# Interface mutations in a minibinder for a CdiI immunity protein

The starting design was an 81-residue minibinder, modelled with its second and third helices lying against a bacterial CdiI immunity protein domain-containing protein. All structures and binding effects described here were predicted by computation, not measured in a laboratory.

Target sequence: MAEKSEKSDYQDLLEELDAYLSWPEGSPAVYNYYESYIALETRDELSKYRLTDELIELDKQIIRGLKKYTAEVNRKYVDDDPLEKWWWHLDKIQNGTYPPELLPDYLQVEYFKLHPHLKRP

Starting binder sequence: MESVEDFVAKFPPEERAAAAWTYLEMVADELESLTRQLDAALENGEPHSVIRRLLDQYKGALRNRTAAWKLYKQLKAELAQ

Here is the predicted structure of the unmutated complex.
Amino acid sequence: MAEKSEKSDYQDLLEELDAYLSWPEGSPAVYNYYESYIALETRDELSKYRLTDELIELDKQIIRGLKKYTAEVNRKYVDDDPLEKWWWHLDKIQNGTYPPELLPDYLQVEYFKLHPHLKRP
Amino acid sequence: MESVEDFVAKFPPEERAAAAWTYLEMVADELESLTRQLDAALENGEPHSVIRRLLDQYKGALRNRTAAWKLYKQLKAELAQ
């Protein structure tokens, strides 16, 4: 049963993150920027697990919705987290100052679309 | 806050979808209240432990929201039969 909790915890965290990223409009509880912070905390918890296709897609959703998650989170509740934890540095990804080599390959494609001038030699 | 399952169980079956929607409205109110408390706590420079406690309550409310939405959709589908 303890083994159930680890795999079940992973799936619960994926469901949680998906719910935060795609909460349906028209429901009574609307989006709020503290929900954005909690979504990124959920992503941080998921960093303890192996990367999967499901998580890759959620990571892409974070980058595609980047304007929603930037600045407000950092201004309201700031931790100085390592640059390798890219989800805490979305402001740098938005403004093009994030080191591209620290992003996973699948996110580097999205990053270079946002900032074509950052192409590596 | 009590679970949405416990809350709706207090109502007749034909009213439970509406009760789940009421619960969603209660969660929306709780999230708004927690937002105001978090804003004030950050503005006032409250200790990290206070911020953490409020964020944990916020996360709990978000989990209640998810459970309530799932139950609401299930109960609505049952009424459509």

Binder helix 2 ran from the target loop around Pro28 to target Tyr34. Helix 3 stretched from target Tyr77, across Ile38, to Trp23, setting basic side chains against target glutamates along the way. Every mutation below was made in the binder and judged against the parent sequence, meaning the best design at that point.

## The ends of the interface and helix 2

The first mutant, p.Trp21Lys, replaced a tryptophan that rested on target Pro28. The predicted verdict was neutral for binding, and the parent sequence was kept. Lys21 found no lasting partner, and other contacts lapsed, including that of binder Leu24 with target Pro28. The tryptophan therefore appeared dispensable.

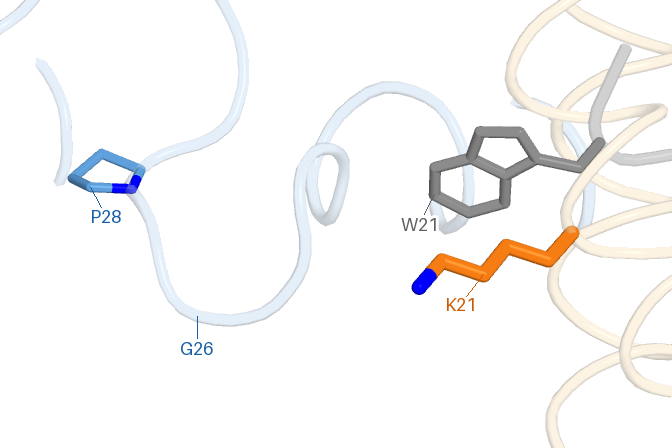
The p.Trp21Lys site near target Gly26 and Pro28, with the old side chain in gray, the new one in orange and target residues in blue. Only one of the repeated predictions is pictured each time, with dashes for its possible hydrogen bonds; some don't hold up in repeat predictions, and the text doesn't count them.

In p.His48Phe/p.Lys70His, the original histidine had touched and hydrogen-bonded to target Tyr77, while the lysine had formed a salt bridge with target Glu15. Introducing the pair improved predicted binding, and this mutant became the parent sequence. Phe48 lay against target Tyr77, which binder Leu42 now reached too, while His70 held no steady contact. A more hydrophobic setting for the tyrosine ring may have outweighed the lost polar interactions, although neither mutation was tested alone.

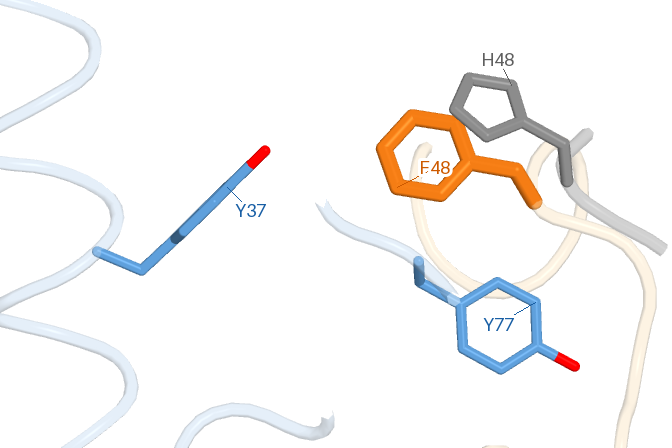
The p.His48Phe site with target Tyr37 and Tyr77.

The mutant p.Trp21Val/p.Leu38Trp altered residues that touched target Pro28 and Tyr34, respectively. Placed in the parent sequence, the pair seemed strongly unfavorable to predicted binding and was dropped. The binder could no longer be positioned reliably. Since position 21 had tolerated lysine, crowding by Trp38 was the likelier cause, though valine's poor fit in helices could have contributed.

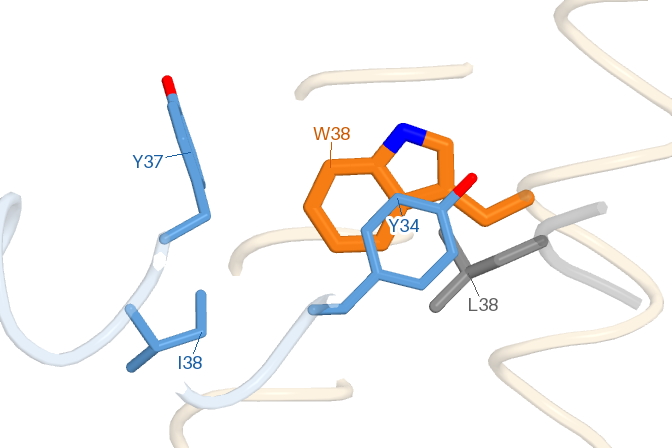
The p.Leu38Trp site with target Tyr34, Tyr37 and Ile38.

## The center, around target Asn32 and Tyr34

The mutation p.Tyr58Lys removed a ring that lay against target Tyr34, Glu35 and Ile38, along with a hydrogen bond to target Asn32. With lysine there, the modelled association deteriorated sharply, and the mutant was set aside. No dependable binding arrangement emerged. A flexible, charged chain was probably a poor substitute for a broad ring among these side chains.

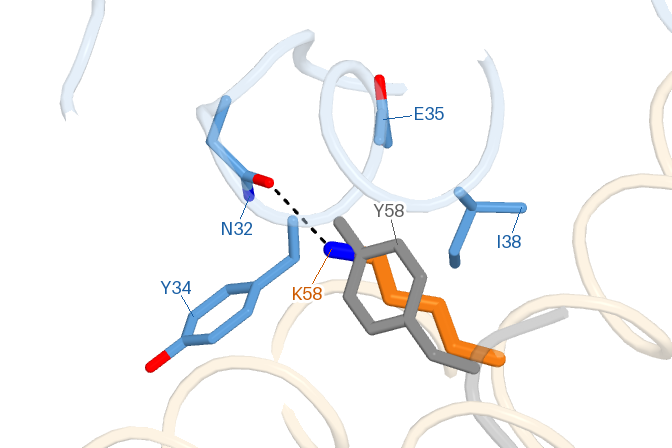
The p.Tyr58Lys site with target Asn32, Tyr34, Glu35 and Ile38.

The mutant p.Tyr58His exchanged the same tyrosine for a smaller ring. The computed verdict was destabilizing for binding, so tyrosine stayed. His58 kept the hydrogen bond to target Asn32 and the contacts with Tyr34 and Ile38, but no longer touched Glu35. Hydrogen bonding apparently could not make up for filling less of the site.

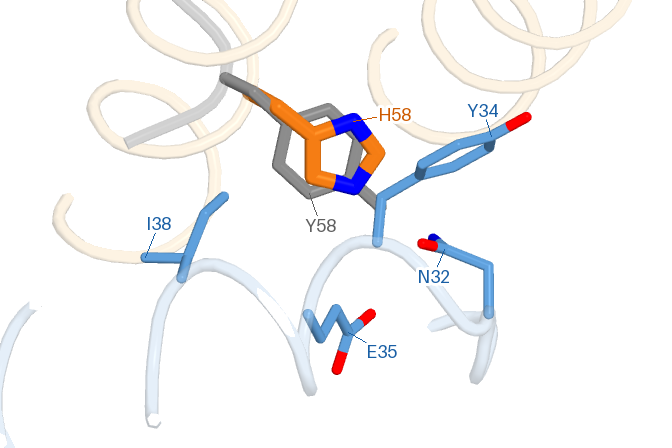
The p.Tyr58His site with target Asn32, Tyr34, Glu35 and Ile38.

In p.Leu31Val/p.Thr35Ile, the leucine had only grazed target Ala29, while the threonine had hydrogen-bonded to target Asn32 and leaned on Tyr34. Introducing both brought a large decline in predicted binding, and neither was kept. Val31 brushed target Asn32. Ile35 touched target Asn32 and Tyr34 without the hydrogen bond, and binder Ile51 lost its packing against target Tyr77. Depriving the asparagine of a polar partner was a plausible cost, but could not be separated from the valine's effect.

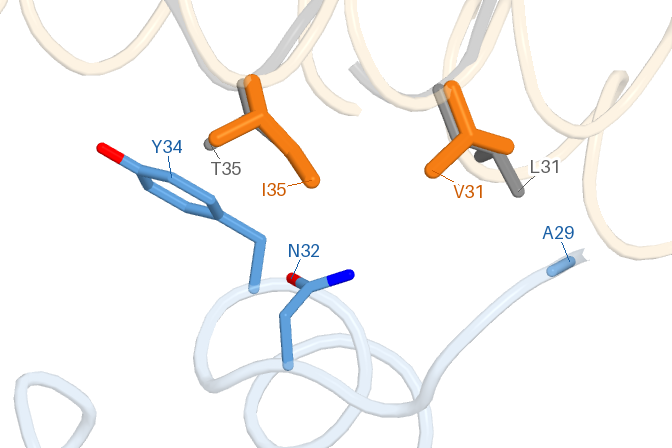
The p.Leu31Val/p.Thr35Ile sites with target Ala29, Asn32 and Tyr34.

## From target Trp23 across the center

The mutant p.Phe48Tyr/p.Arg65Tyr changed the ring beside target Tyr77 and an arginine that touched target Trp23 and Ala29 while forming a salt bridge with Glu35. In the parent sequence, the pair appeared highly unfavorable to computed binding and was discarded. Tyr48 still met target Tyr77. Tyr65 spread over target Trp23, Ser27, Pro28 and Ala29, hydrogen-bonding to Ser27, while binder Trp69 lost target Trp23. The new loop contacts may not have repaid the missing salt bridge, though Tyr48 could also have mattered.

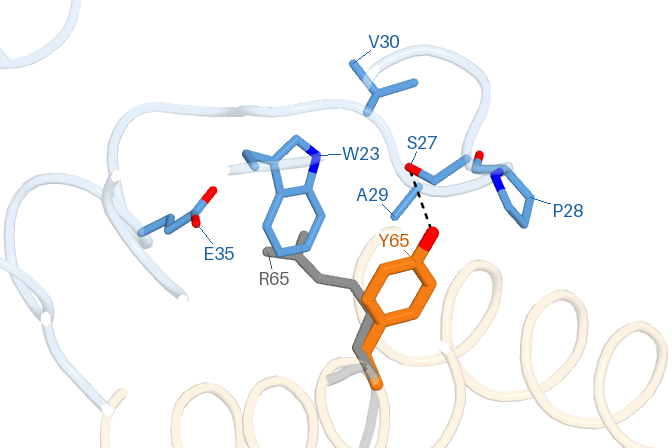
The p.Arg65Tyr site with target Trp23, Ser27, Pro28, Ala29 and Glu35.

The mutation p.Leu62Phe enlarged a leucine nestled among target Tyr20, Glu35 and Ile38. With this change, the predicted association weakened greatly, and leucine was retained. Phe62 kept target Tyr20 and Glu35 but traded Ile38 for Ala19 and Trp23, and binder Trp69 again lost target Trp23. The ring seemed too large for the leucine's niche, disturbing neighboring packing.

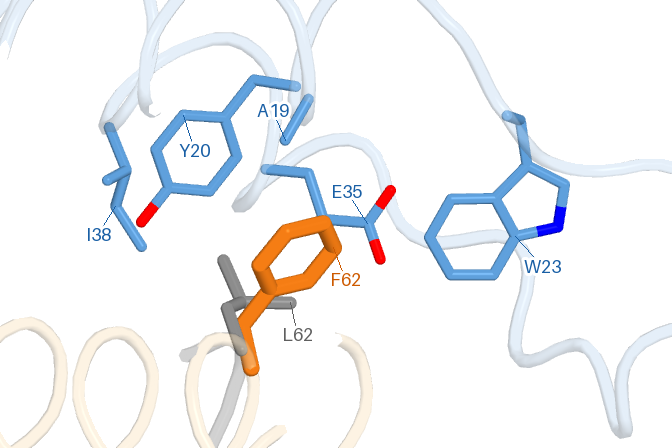
The p.Leu62Phe site with target Ala19, Tyr20, Trp23, Glu35 and Ile38.

The mutant p.Thr35Asn put another polar residue in place of the threonine that met target Asn32 and Tyr34. The prediction classed it as destabilizing for binding, and it was not carried forward. Asn35 preserved both the hydrogen bond and the packing, so its own contacts did not explain the result. Farther away, binder Ile51 again slipped from target Tyr77, perhaps reflecting a small shift in the helices.

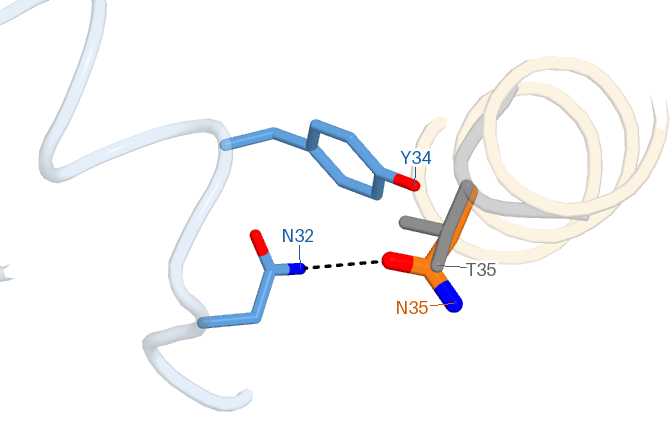
The p.Thr35Asn site with target Asn32 and Tyr34.

In p.Leu24Glu/p.Arg52Glu, the leucine had rested on target Pro28 and the arginine had paired with target Glu41. Introducing the glutamates produced a steep decline in predicted binding, leaving the parent sequence unchanged. Glu24 kept target Pro28 and hydrogen-bonded to Ser27, but Glu52 had no stable partner. The broken salt bridge and the added negative charge near an acidic surface were likely causes.

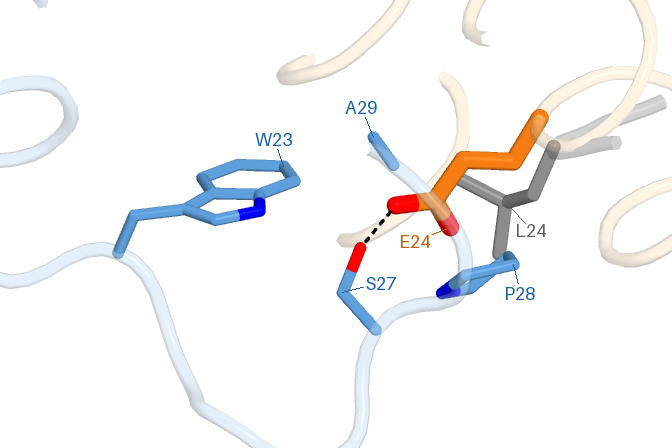
The p.Leu24Glu site with target Trp23, Ser27, Pro28 and Ala29.

The mutation p.Tyr58Leu placed an aliphatic residue where tyrosine had engaged target Asn32, Tyr34, Glu35 and Ile38. It seemed unfavorable to modelled binding and was not adopted. Leu58 retained only target Tyr34. Together with the lysine and histidine mutants, this suggested that the site favored tyrosine's combination of reach, flat surface and hydrogen bonding.

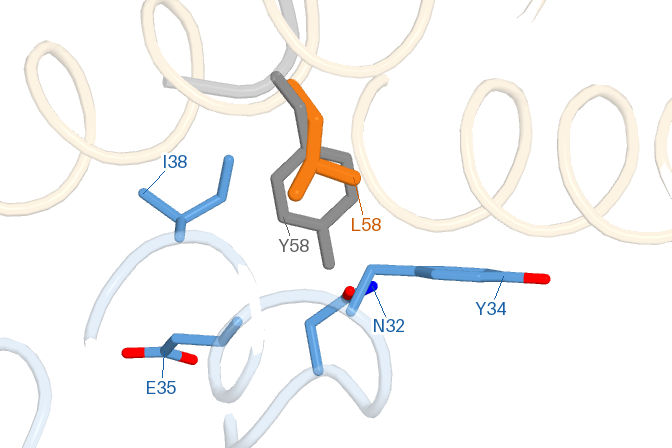
The p.Tyr58Leu site with target Asn32, Tyr34, Glu35 and Ile38.

The mutant p.Tyr58Gln/p.Arg65Phe replaced that same tyrosine and the arginine paired with target Glu35. With both mutations, the computed association deteriorated severely, and both were dropped. Gln58 touched only target Ile38. Phe65 covered target Trp23, Pro24, Ser27, Pro28 and Ala29, while binder Trp69 lost target Trp23. Neither new residue engaged target Glu35, and coverage of the loop apparently could not compensate for losses at the center.

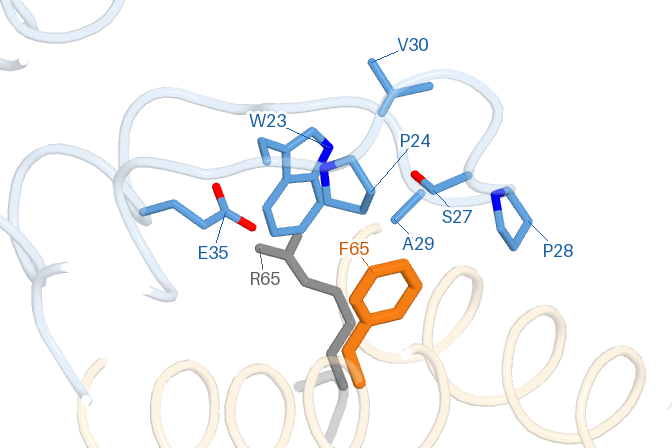
The p.Arg65Phe site with target Trp23, Pro24, Ser27, Pro28, Ala29 and Glu35.

## The target's Pro28 loop and the helix bearing Ile38

In p.Glu25Arg/p.Leu62Arg, the glutamate had touched target Pro28, and the leucine had sat among target Tyr20, Glu35 and Ile38. The predicted verdict was strongly destabilizing for binding, so the parent sequence stood. The complex was too uncertain for contacts to be read. A long, charged residue at position 62 may have fitted the leucine's niche poorly, as phenylalanine seemed to, but the role of Arg25 remained unknown.

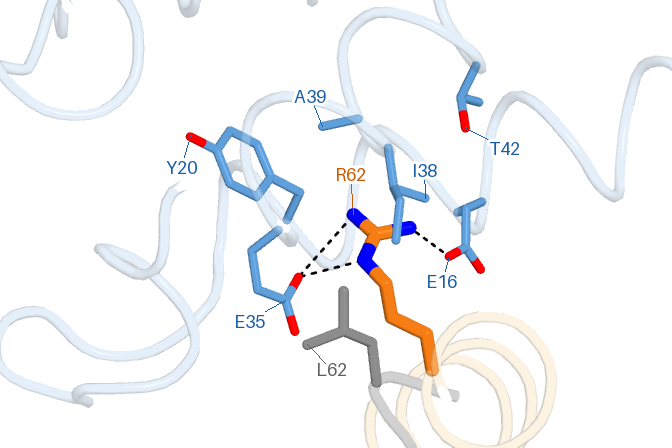
The p.Leu62Arg site with target Glu16, Tyr20, Glu35, Ile38 and Thr42.

The mutant p.Ala28Pro/p.Leu55Val changed an alanine against target Ala29 and a leucine against target Tyr37 and Ile38. Introducing them gave a large fall in expected binding, and they were discarded. The new proline touched the target's Pro28 instead, while Val55 kept the leucine's partners. These contacts explained little. Proline, which lacks a backbone amide hydrogen, may have distorted helix 2, and the shorter valine may have packed less snugly.

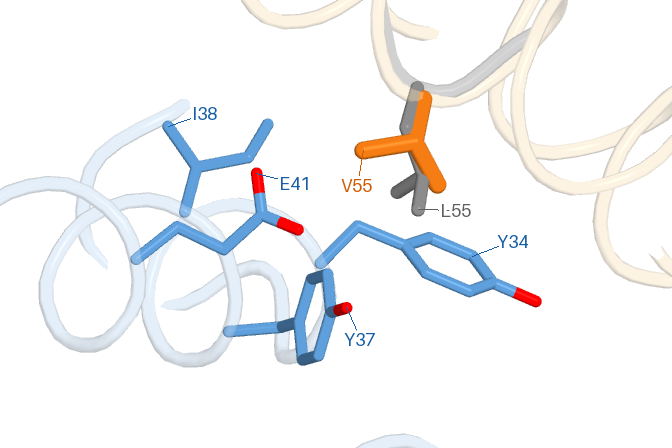
The p.Leu55Val site with target Tyr34, Tyr37, Ile38 and Glu41.

In p.Leu38Tyr/p.Ala41Gly, the leucine had pressed against target Tyr34, while the alanine had no regular target partner. Placed in the parent sequence, the pair looked very unfavorable to predicted binding and was rejected. No trustworthy placement of the binder resulted. This echoed the mutant containing Trp38 and suggested limited room for a ring, although glycine could also have loosened the helix.

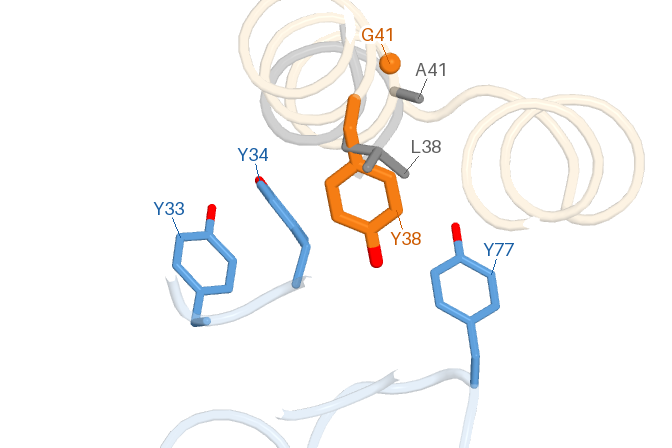
The p.Leu38Tyr/p.Ala41Gly sites with target Tyr33, Tyr34 and Tyr77.

## The flanks, near target Glu16 and Tyr77

The mutation p.Lys59Arg replaced a lysine that formed a salt bridge with target Glu16 and lay along Ile38. With arginine, the modelled association improved, and this mutant became the parent sequence. Arg59 kept those interactions and added a salt bridge to target Glu45 and a hydrogen bond to target Thr42. Binder Leu24 and Arg63 also gained packing against target Trp23 and Glu16, respectively. The broad guanidinium group probably linked polar partners that lysine's single amino group could not span.

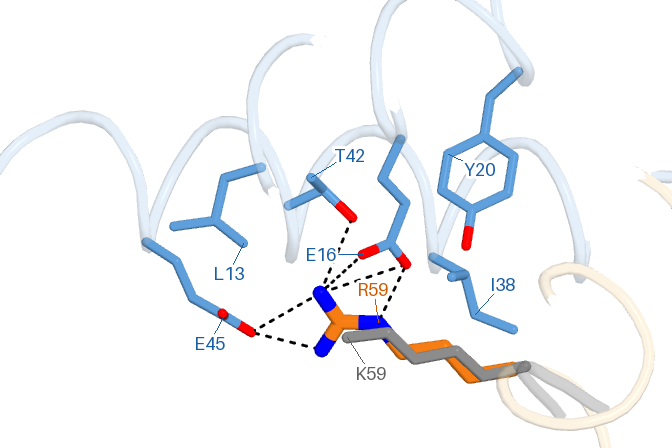
The p.Lys59Arg site with target Glu16, Ile38, Thr42 and Glu45.

The mutant p.Leu42Glu put a charge where leucine had touched target Tyr34 and Tyr77. The computed verdict was neutral for binding, and leucine stayed. Glu42 formed a salt bridge with target Lys76 and both touched and hydrogen-bonded to Tyr77, but gave up Tyr34. The polar gains seemed roughly to balance the lost hydrophobic contact.

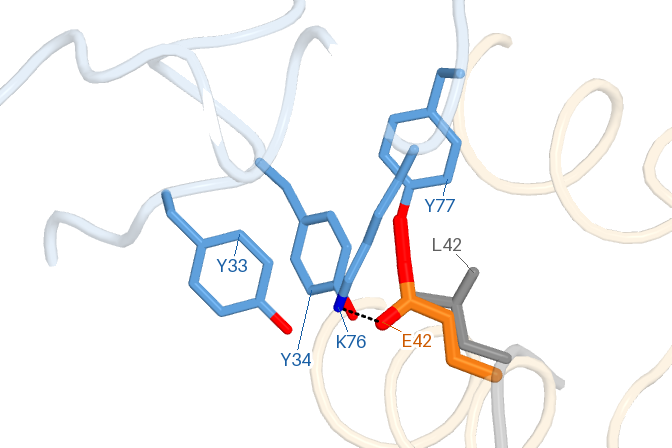
The p.Leu42Glu site with target Tyr33, Tyr34, Lys76 and Tyr77.

In p.Ile51Tyr/p.Thr66Ile, the isoleucine had only skimmed target Tyr77, and the threonine had rested on target Ala19. Introducing the pair gave no real shift in predicted binding, and it was not kept. Tyr51 reached target Tyr34 and Tyr77, and Ile66 met target Glu16, Ala19 and Tyr20, while binder Leu24 lost target Trp23. Either the added packing was worth little or opposing effects cancelled.

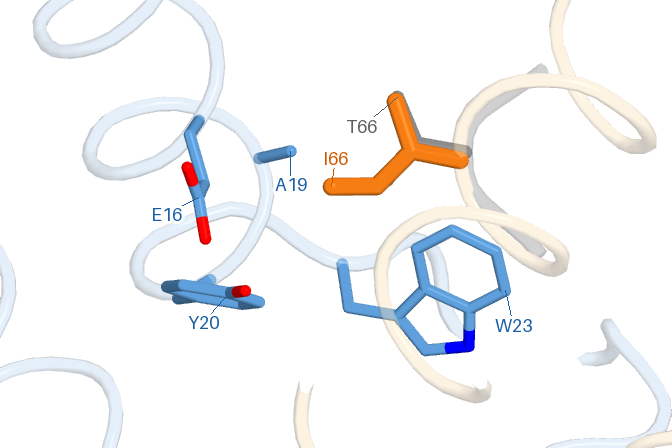
The p.Thr66Ile site with target Glu16, Ala19, Tyr20 and Trp23.

## The whole interface

The best design carried p.His48Phe/p.Lys59Arg/p.Lys70His. It was predicted to bind far better than the starting design, with a confidently modelled interface.

Final binder sequence: MESVEDFVAKFPPEERAAAAWTYLEMVADELESLTRQLDAALENGEPFSVIRRLLDQYRGALRNRTAAWHLYKQLKAELAQ

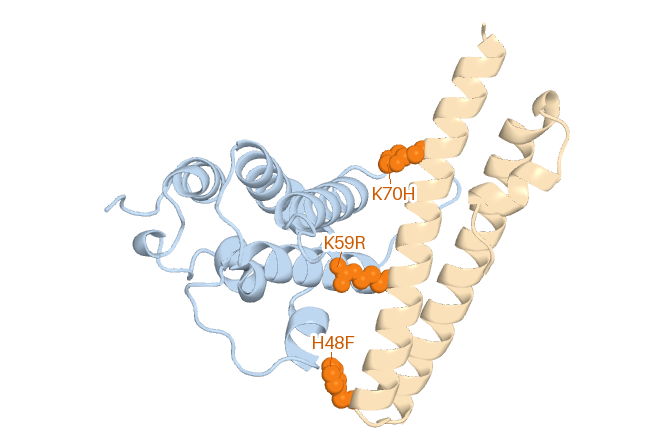
The final complex, with the target in pale blue, the binder in pale orange and side chains that differ from the start as orange spheres.

The predictions favored a closely fitted center over target Asn32, Tyr34, Glu35 and Ile38. Single mutations supported tyrosine at binder position 58, leucine at 62 and threonine at 35. Evidence for leucine at 38 came only from double mutants. Binder Asp39, hydrogen-bonded to target Tyr33 and Tyr34, and binder Trp69, on the target's Trp23 loop, were never varied.

Around that center, the predictions favored arginines facing target glutamates, most clearly at binder position 59 and, judging from double mutants, at 52 and 65. Phenylalanine at 48 suited target Tyr77, at least alongside binder His70. Binder positions 21 and 42 tolerated charged residues, while 51 and 66 jointly accepted larger ones.

The models argued against smaller residues at binder position 58, bulk or charge at 62, aromatic rings at 38 or 65, added acids at 24 and 52, and proline or glycine within helix 2, though several of these were tested only in pairs. Extra contacts alone were a poor guide: predicted binding improved in designs that kept the central packing and better matched the chemistry around it.